# Editing a minibinder against a tetratricopeptide repeat protein

The target, a tetratricopeptide repeat protein from *Gimesia chilikensis* (possibly one domain of it): MNSDELFEKACLANNNGLWLVSARLFRRLIELKDIRAFSWLADQYQHGKGVSQSQEKAIELYLEAIALGDANSAFNLGACYLSGHHGIDQDYEKGIHFMKLAEELGSELDVQRILDSYHNRM

The starting binder, 66 residues long: SRRVVLDLDEAIELLSKLAPMARAGDPEAARARDYLRSEVERNLADSGSEDEVSIDVEELMRVVQQ

Predicted structure:
Amino acid sequence: MNSDELFEKACLANNNGLWLVSARLFRRLIELKDIRAFSWLADQYQHGKGVSQSQEKAIELYLEAIALGDANSAFNLGACYLSGHHGIDQDYEKGIHFMKLAEELGSELDVQRILDSYHNRM
Amino acid sequence: SRRVVLDLDEAIELLSKLAPMARAGDPEAARARDYLRSEVERNLADSGSEDEVSIDVEELMRVVQQ
């Protein structure tokens, strides 16, 4: 089974509530350095889906994916720092940094729109 | 009791067919979905494999018919 087939199966498992299965399959994909799996497994840790909820583990996975060029992980980590939810201390400067990095890595999100959303929560 | 072995793809396909029925409020579909999810995950926990899931058909039918 190639990496694309394994990833599709992991996502199908996740979408069907087989969270222990999806976590296992995403971990196998991470061993194969499939960048797409990092943010999916990080989301499972952030929400406690099939794993014990852990913001620290989610951040570690996002940072690993960012080091491999993943724009989605940069966006998600930036949003966590801007919002200060889920046990992550709010850090506006880090939030802006990761949102700008997400844009540089290929995210189509407008940094100004994101900042406007943050301001409205204040 | 009679057990049937499904591979993971077959289990996912069944879950995908049950999901819209359960969302529409079919209680038998919801119970079947929940039972199948639980058995797939129990088999992974017990055997360390996600690829061959053993389902007790008589138990499934009892759960569905509650």

The site comprises the target's helical residues Lys9, Leu12, Ala13, Asn16, Trp19, Leu20, Val21, Arg24, Leu25 and Arg28, plus Gly17 and Leu18 in a loop. The binder faces it with two helices and a loop. All structures and outcomes here are computed, not measured.

Every edit is to the binder, and each variant is compared with the parent sequence, the best design so far.

## Arg37 to Ile

What happens when Arg37, in the second helix, becomes Ile?

The variant ranks worse. Arg37 hydrogen-bonds to the backbone of target Asn16 and rests against target Leu18. With Ile, the binder cannot be placed reliably, perhaps because this shorter, branched side chain lacks arginine's reach.

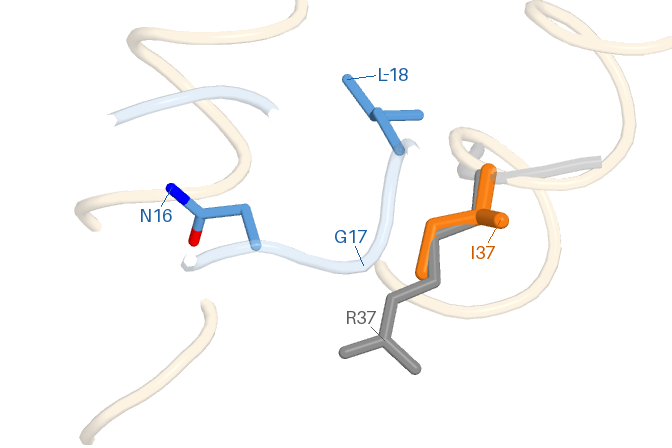
Arg37 to Ile beside target Asn16, Gly17 and Leu18, with the old side chain gray, the new one orange and target residues blue. Throughout, dashed lines are the polar contacts of just the one model drawn; the text follows the consensus of the predictions, so the two can differ.

## Met21 to Leu and Glu50 to Asp

How does the binder fare with Met21 to Leu in the first helix and Glu50 to Asp in the loop?

The pair is predicted to be tolerated, with no real gain. Neither Met nor Leu at binder position 21 touches the target consistently. Asp50 keeps Glu50's contact with target Val21 and its salt bridge to Arg24, but loses the bridge to Arg28.

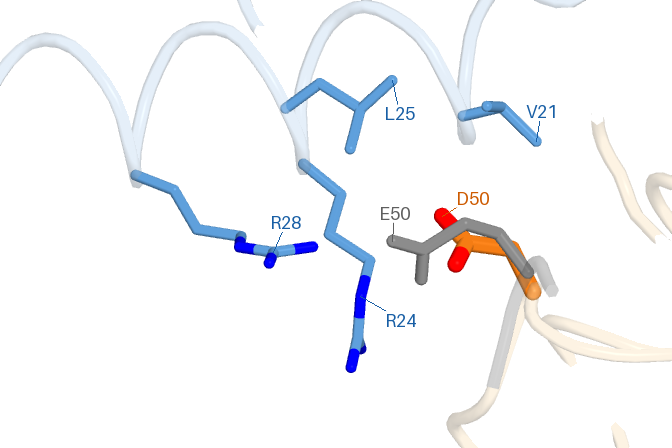
Glu50 to Asp beside target Val21, Arg24, Leu25 and Arg28.

## Glu50 to Asp

What does Glu50 to Asp do alone?

The ranking is about the same. The shorter acid again retains target Val21 and Arg24, which suggests that the bridge to Arg28 is dispensable. The parent sequence keeps Glu50.

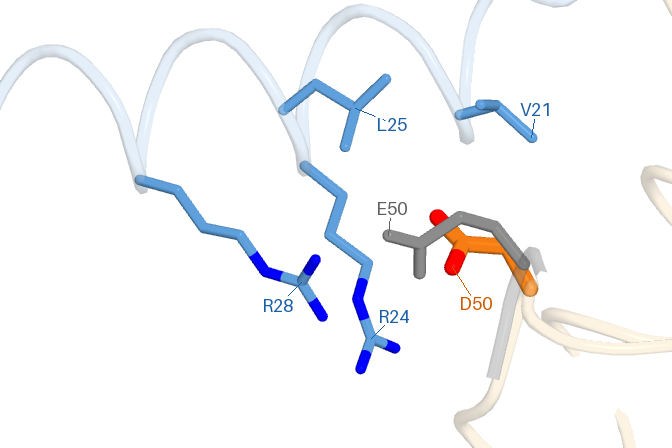
Glu50 to Asp with target Val21, Arg24, Leu25 and Arg28.

## Glu41 to Gln and Leu44 to Tyr

What about Glu41 to Gln with Leu44 to Tyr, both in the second helix?

Predicted binding is weaker. Glu41 hydrogen-bonds to the target backbone at Trp19, Leu20 and Val21, whereas neutral Gln bonds at Gly17 and Leu20. Tyr44 keeps Leu44's contacts with target Val21 and Arg24 but misses Leu20, and binder Glu50 lets go of Val21 and Arg24. Either edit could be responsible.

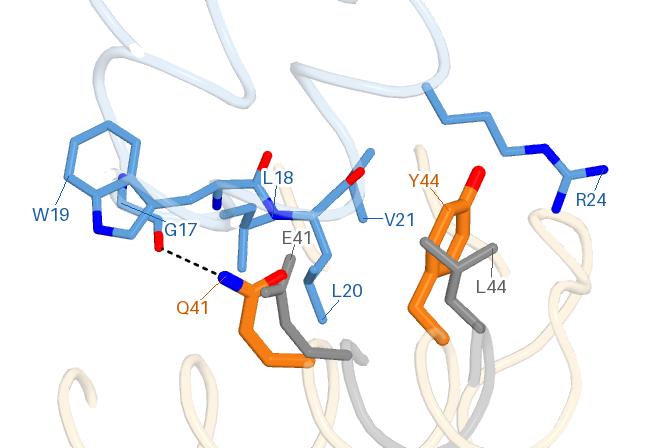
Glu41 to Gln and Leu44 to Tyr among target Gly17, Leu18, Trp19, Leu20, Val21 and Arg24.

## Arg37 to Ala and Glu50 to Asp

What comes of pairing Arg37 to Ala with Glu50 to Asp?

The variant ranks far worse, and no dependable complex emerges. Since Asp50 alone is tolerated, Ala37 is the likely cause. Its methyl group probably falls short of target Asn16 and Leu18.

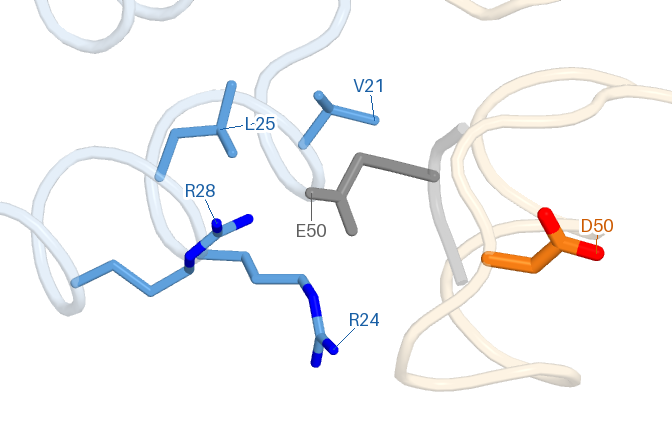
Glu50 to Asp near target Val21, Arg24, Leu25 and Arg28, with the variant overlaid on the earlier design's pose.

## Glu41 to Met and Glu50 to Asp

And if Glu50 to Asp accompanies Glu41 to Met?

This is predicted to be highly damaging, leaving the binder's position uncertain. The earlier result for Asp50 points to Met41. Methionine is long enough to lie against target Leu18 and Leu20, but has no carboxylate to accept hydrogen bonds from the backbone there.

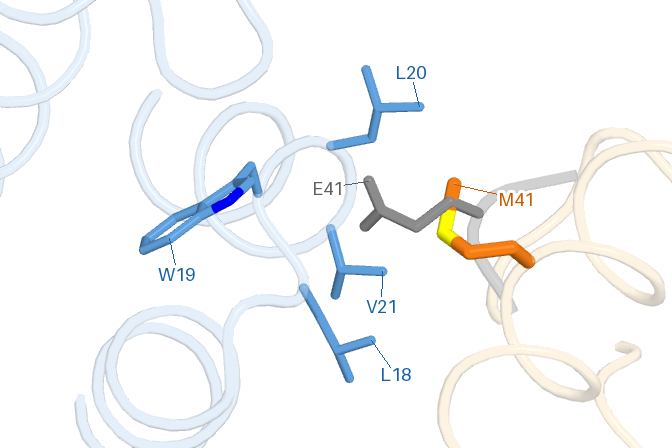
Glu41 to Met beside target Leu18, Trp19, Leu20 and Val21.

## Glu10 to Asp

Does changing Glu10 to Asp in the first helix matter?

The edit is predicted to be harmless, though no improvement. The charge is preserved, and neither side chain has a lasting contact with the target. The parent sequence stays as it is.

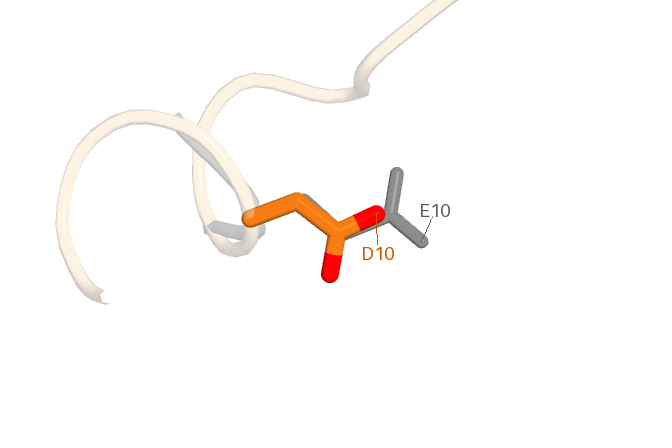
Glu10 to Asp, with no target residue close enough to draw.

## Leu8 to Asp

What is the effect of Leu8 to Asp, in the same helix?

It is expected to hurt badly. Leu8 nestles against target Lys9 and Val21, while the Asp variant finds no convincing placement. Burying a charge beside valine probably costs more than the nearby lysine can repay.

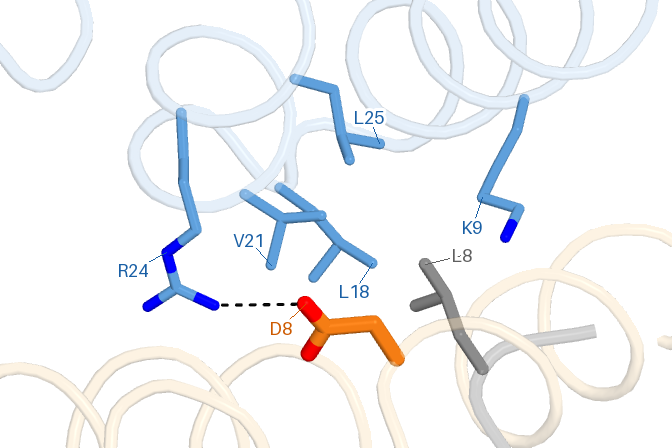
Leu8 to Asp among target Lys9, Leu18, Val21, Arg24 and Leu25.

## Ser16 to Thr and Leu44 to Phe

How do Ser16 to Thr in the first helix and Leu44 to Phe in the second work together?

The variant ranks better. Binder Ser16 only grazes target Asn16, but Thr hydrogen-bonds to it. Phe44 meets target Leu20, Val21 and Arg24 as Leu did, with a broader nonpolar face. Elsewhere, binder Ile12 trades target Ala13 for Lys9, Glu41 gains packing against Trp19, and Glu50 leaves Val21.

The credit cannot be divided between the edits, and both enter the parent sequence.

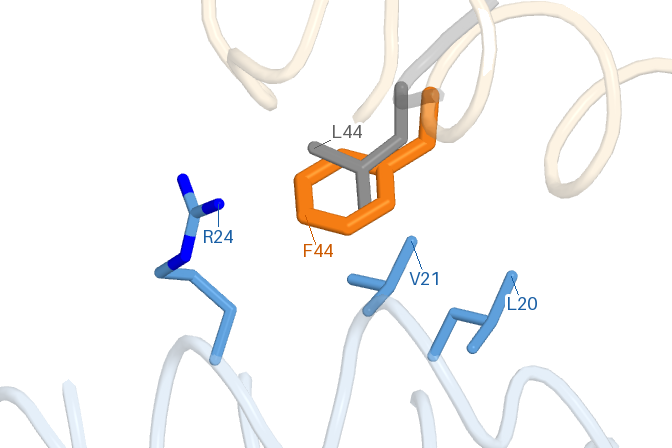
Leu44 to Phe beside target Leu20, Val21 and Arg24.

## Arg33 to His

What happens when Arg33, in the second helix, becomes His?

The edit is predicted to be advantageous. Arg33 has no stable contact with the target, whereas His leans on target Asn16 and hydrogen-bonds to it. The compact polar ring seems well suited to this amide. Binder Arg37 gives up its bond to the Asn16 backbone and settles against target Gly17. His33 is carried forward alongside Thr16 and Phe44.

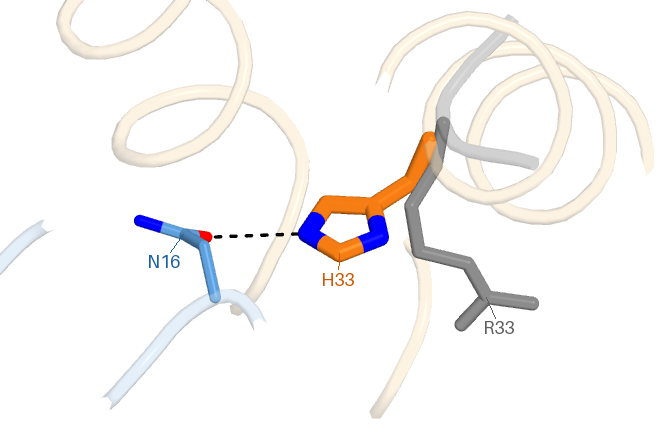
Arg33 to His beside target Asn16.

## Glu41 to Ile

How does this parent sequence respond to Glu41 to Ile?

Predicted binding is much weaker, with no trustworthy pose. Glu41 lies along target Leu18, Trp19 and Leu20 while bonding to the backbone from Trp19 to Val21. Like Met, Ile cannot make those hydrogen bonds, so nonpolar contact alone appears insufficient.

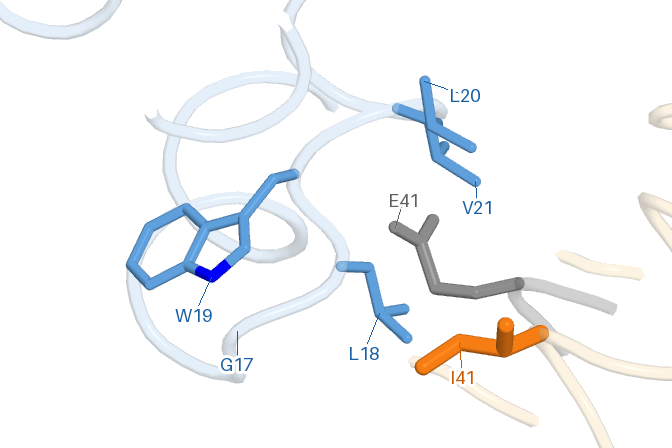
Glu41 to Ile among target Gly17, Leu18, Trp19, Leu20 and Val21.

## Arg37 to Lys and Ala45 to Pro

What follows from Arg37 to Lys with Ala45 to Pro, both in the second helix?

The pair is predicted to be very harmful. Lys37 preserves the contacts with target Gly17 and Leu18. Ala45 merely brushes target Leu20, and with Pro there, the binder backbone at positions 45 and 46 bonds to target Arg24. However, binder Glu50 loses its bridge to Arg24, Glu41 its packing against Trp19, and Ile12 its contact with Leu18. Proline may distort the helix, but Lys cannot be ruled out.

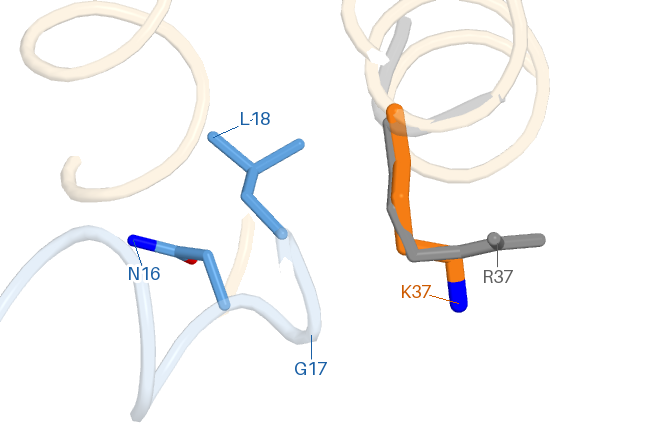
Arg37 to Lys beside target Asn16, Gly17 and Leu18.

## Leu8 to Met and Ile12 to Glu

What do Leu8 to Met and Ile12 to Glu do to the first helix's interface?

The variant ranks far worse. Met8 loses target Lys9 and scarcely reaches Val21. Glu12 keeps target Leu12 but loses Ile12's contacts with Lys9 and Leu18. An acid seems ill suited to these leucines, although both edits thin the packing.

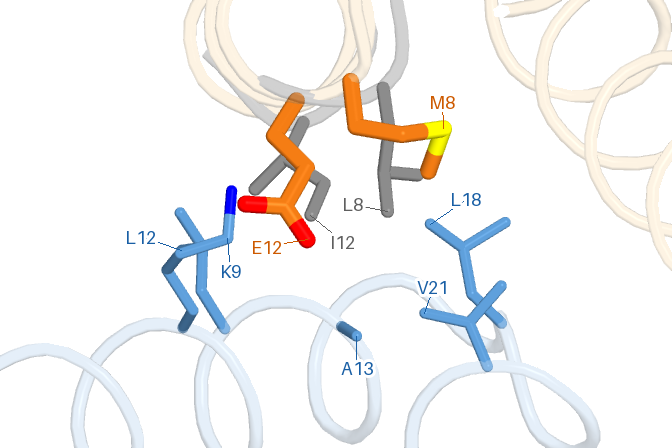
Leu8 to Met and Ile12 to Glu among target Lys9, Leu12, Ala13, Leu18 and Val21.

## Leu15 to Phe and Phe44 to Ile

What if Leu15 becomes Phe in the first helix and Phe44 becomes Ile in the second?

Together they are expected to hurt. Phe15 keeps target Leu18 but loses Asn16, and Ile44 keeps Leu20 and Arg24 but loses Val21. Binder Leu8 shifts from target Lys9 and Val21 to Leu25, and Ile12 leaves Leu18, while Ala19 and His33 make new contacts with target Asn16. The binder seems to reseat less favorably, through either edit or both.

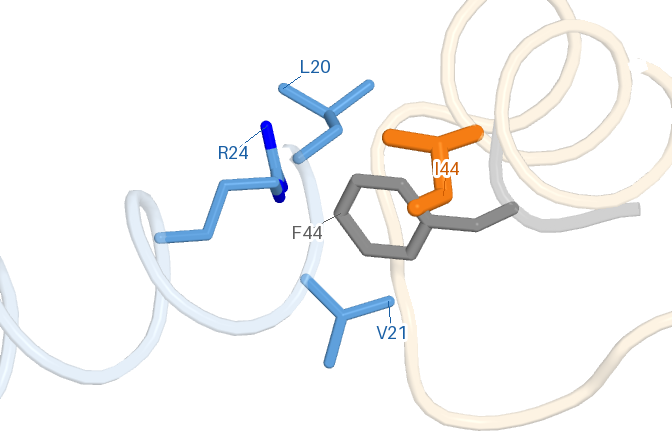
Phe44 to Ile beside target Leu20, Val21 and Arg24.

## His33 to Asn

What is the result of His33 to Asn?

Predicted binding weakens sharply. Asn33 maintains neither the hydrogen bond nor the packing with target Asn16, and binder Ile12 slips from target Lys9 and Leu18 to Ala13. With Arg also failing to engage here, the ring's shape probably matters beyond simple polarity.

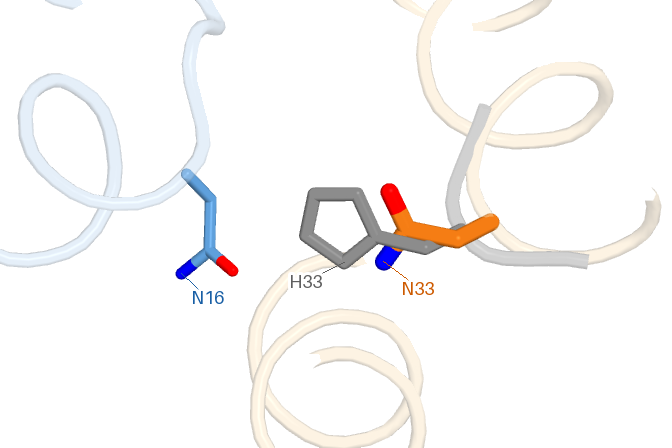
His33 to Asn beside target Asn16.

## Ile12 to Ala

How does Ile12 to Ala fare?

It ranks far worse, and the modelled complex becomes unreliable. Ile12 sits against target Lys9, Leu12 and Leu18, and alanine is probably too small to fill that space.

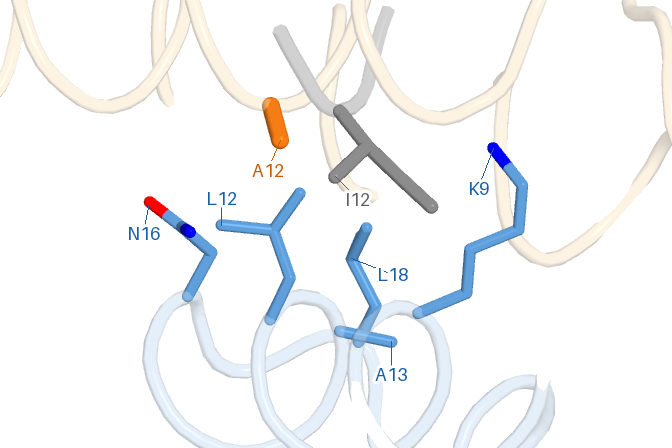
Ile12 to Ala among target Lys9, Leu12, Ala13, Asn16 and Leu18.

## The resulting design

The best design carries Ser16 to Thr, Arg33 to His and Leu44 to Phe. It ranks far better than the start, and its interface is predicted with confidence.

Its sequence: SRRVVLDLDEAIELLTKLAPMARAGDPEAARAHDYLRSEVERNFADSGSEDEVSIDVEELMRVVQQ

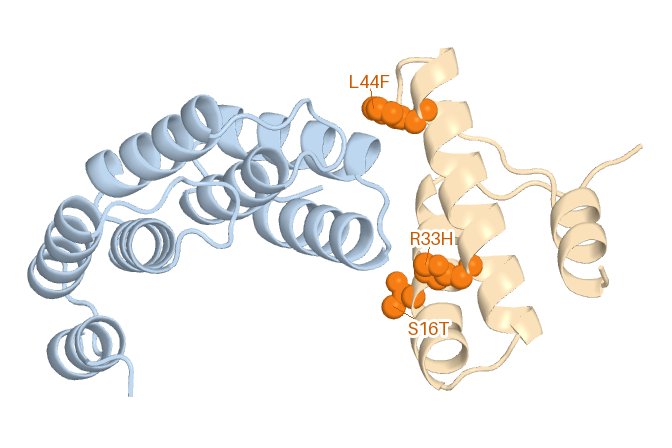
The whole final complex, with the target pale blue, the binder pale orange and side chains that differ from the start as orange spheres.

## What this target wants from a binder

The predictions favor sizeable nonpolar side chains at binder positions 8, 12, 15, 40 and 44, covering target Leu12, Leu18, Leu20 and Val21. Leu8, Ile12, Leu15, Val40 and Phe44 fill these roles, although Val40 is untested and Phe44 gains only in company with Thr16.

They also favor precisely placed polar groups: Glu41 against the target backbone from Trp19 to Val21, and His33 and Thr16 at target Asn16. Arg37 supplies a long side chain over target Gly17 and Leu18. At the edges, binder Asp9 pairs with target Lys9, while the Gly48 backbone and either Glu or Asp at position 50 engage target Arg24.

The predictions argue against Asp at binder position 8, Ala at 12, Asn at 33, Ile or Ala at 37, and nonpolar replacements for Glu41. Glu12 and Pro45 are also suspect, though each appears only alongside another edit.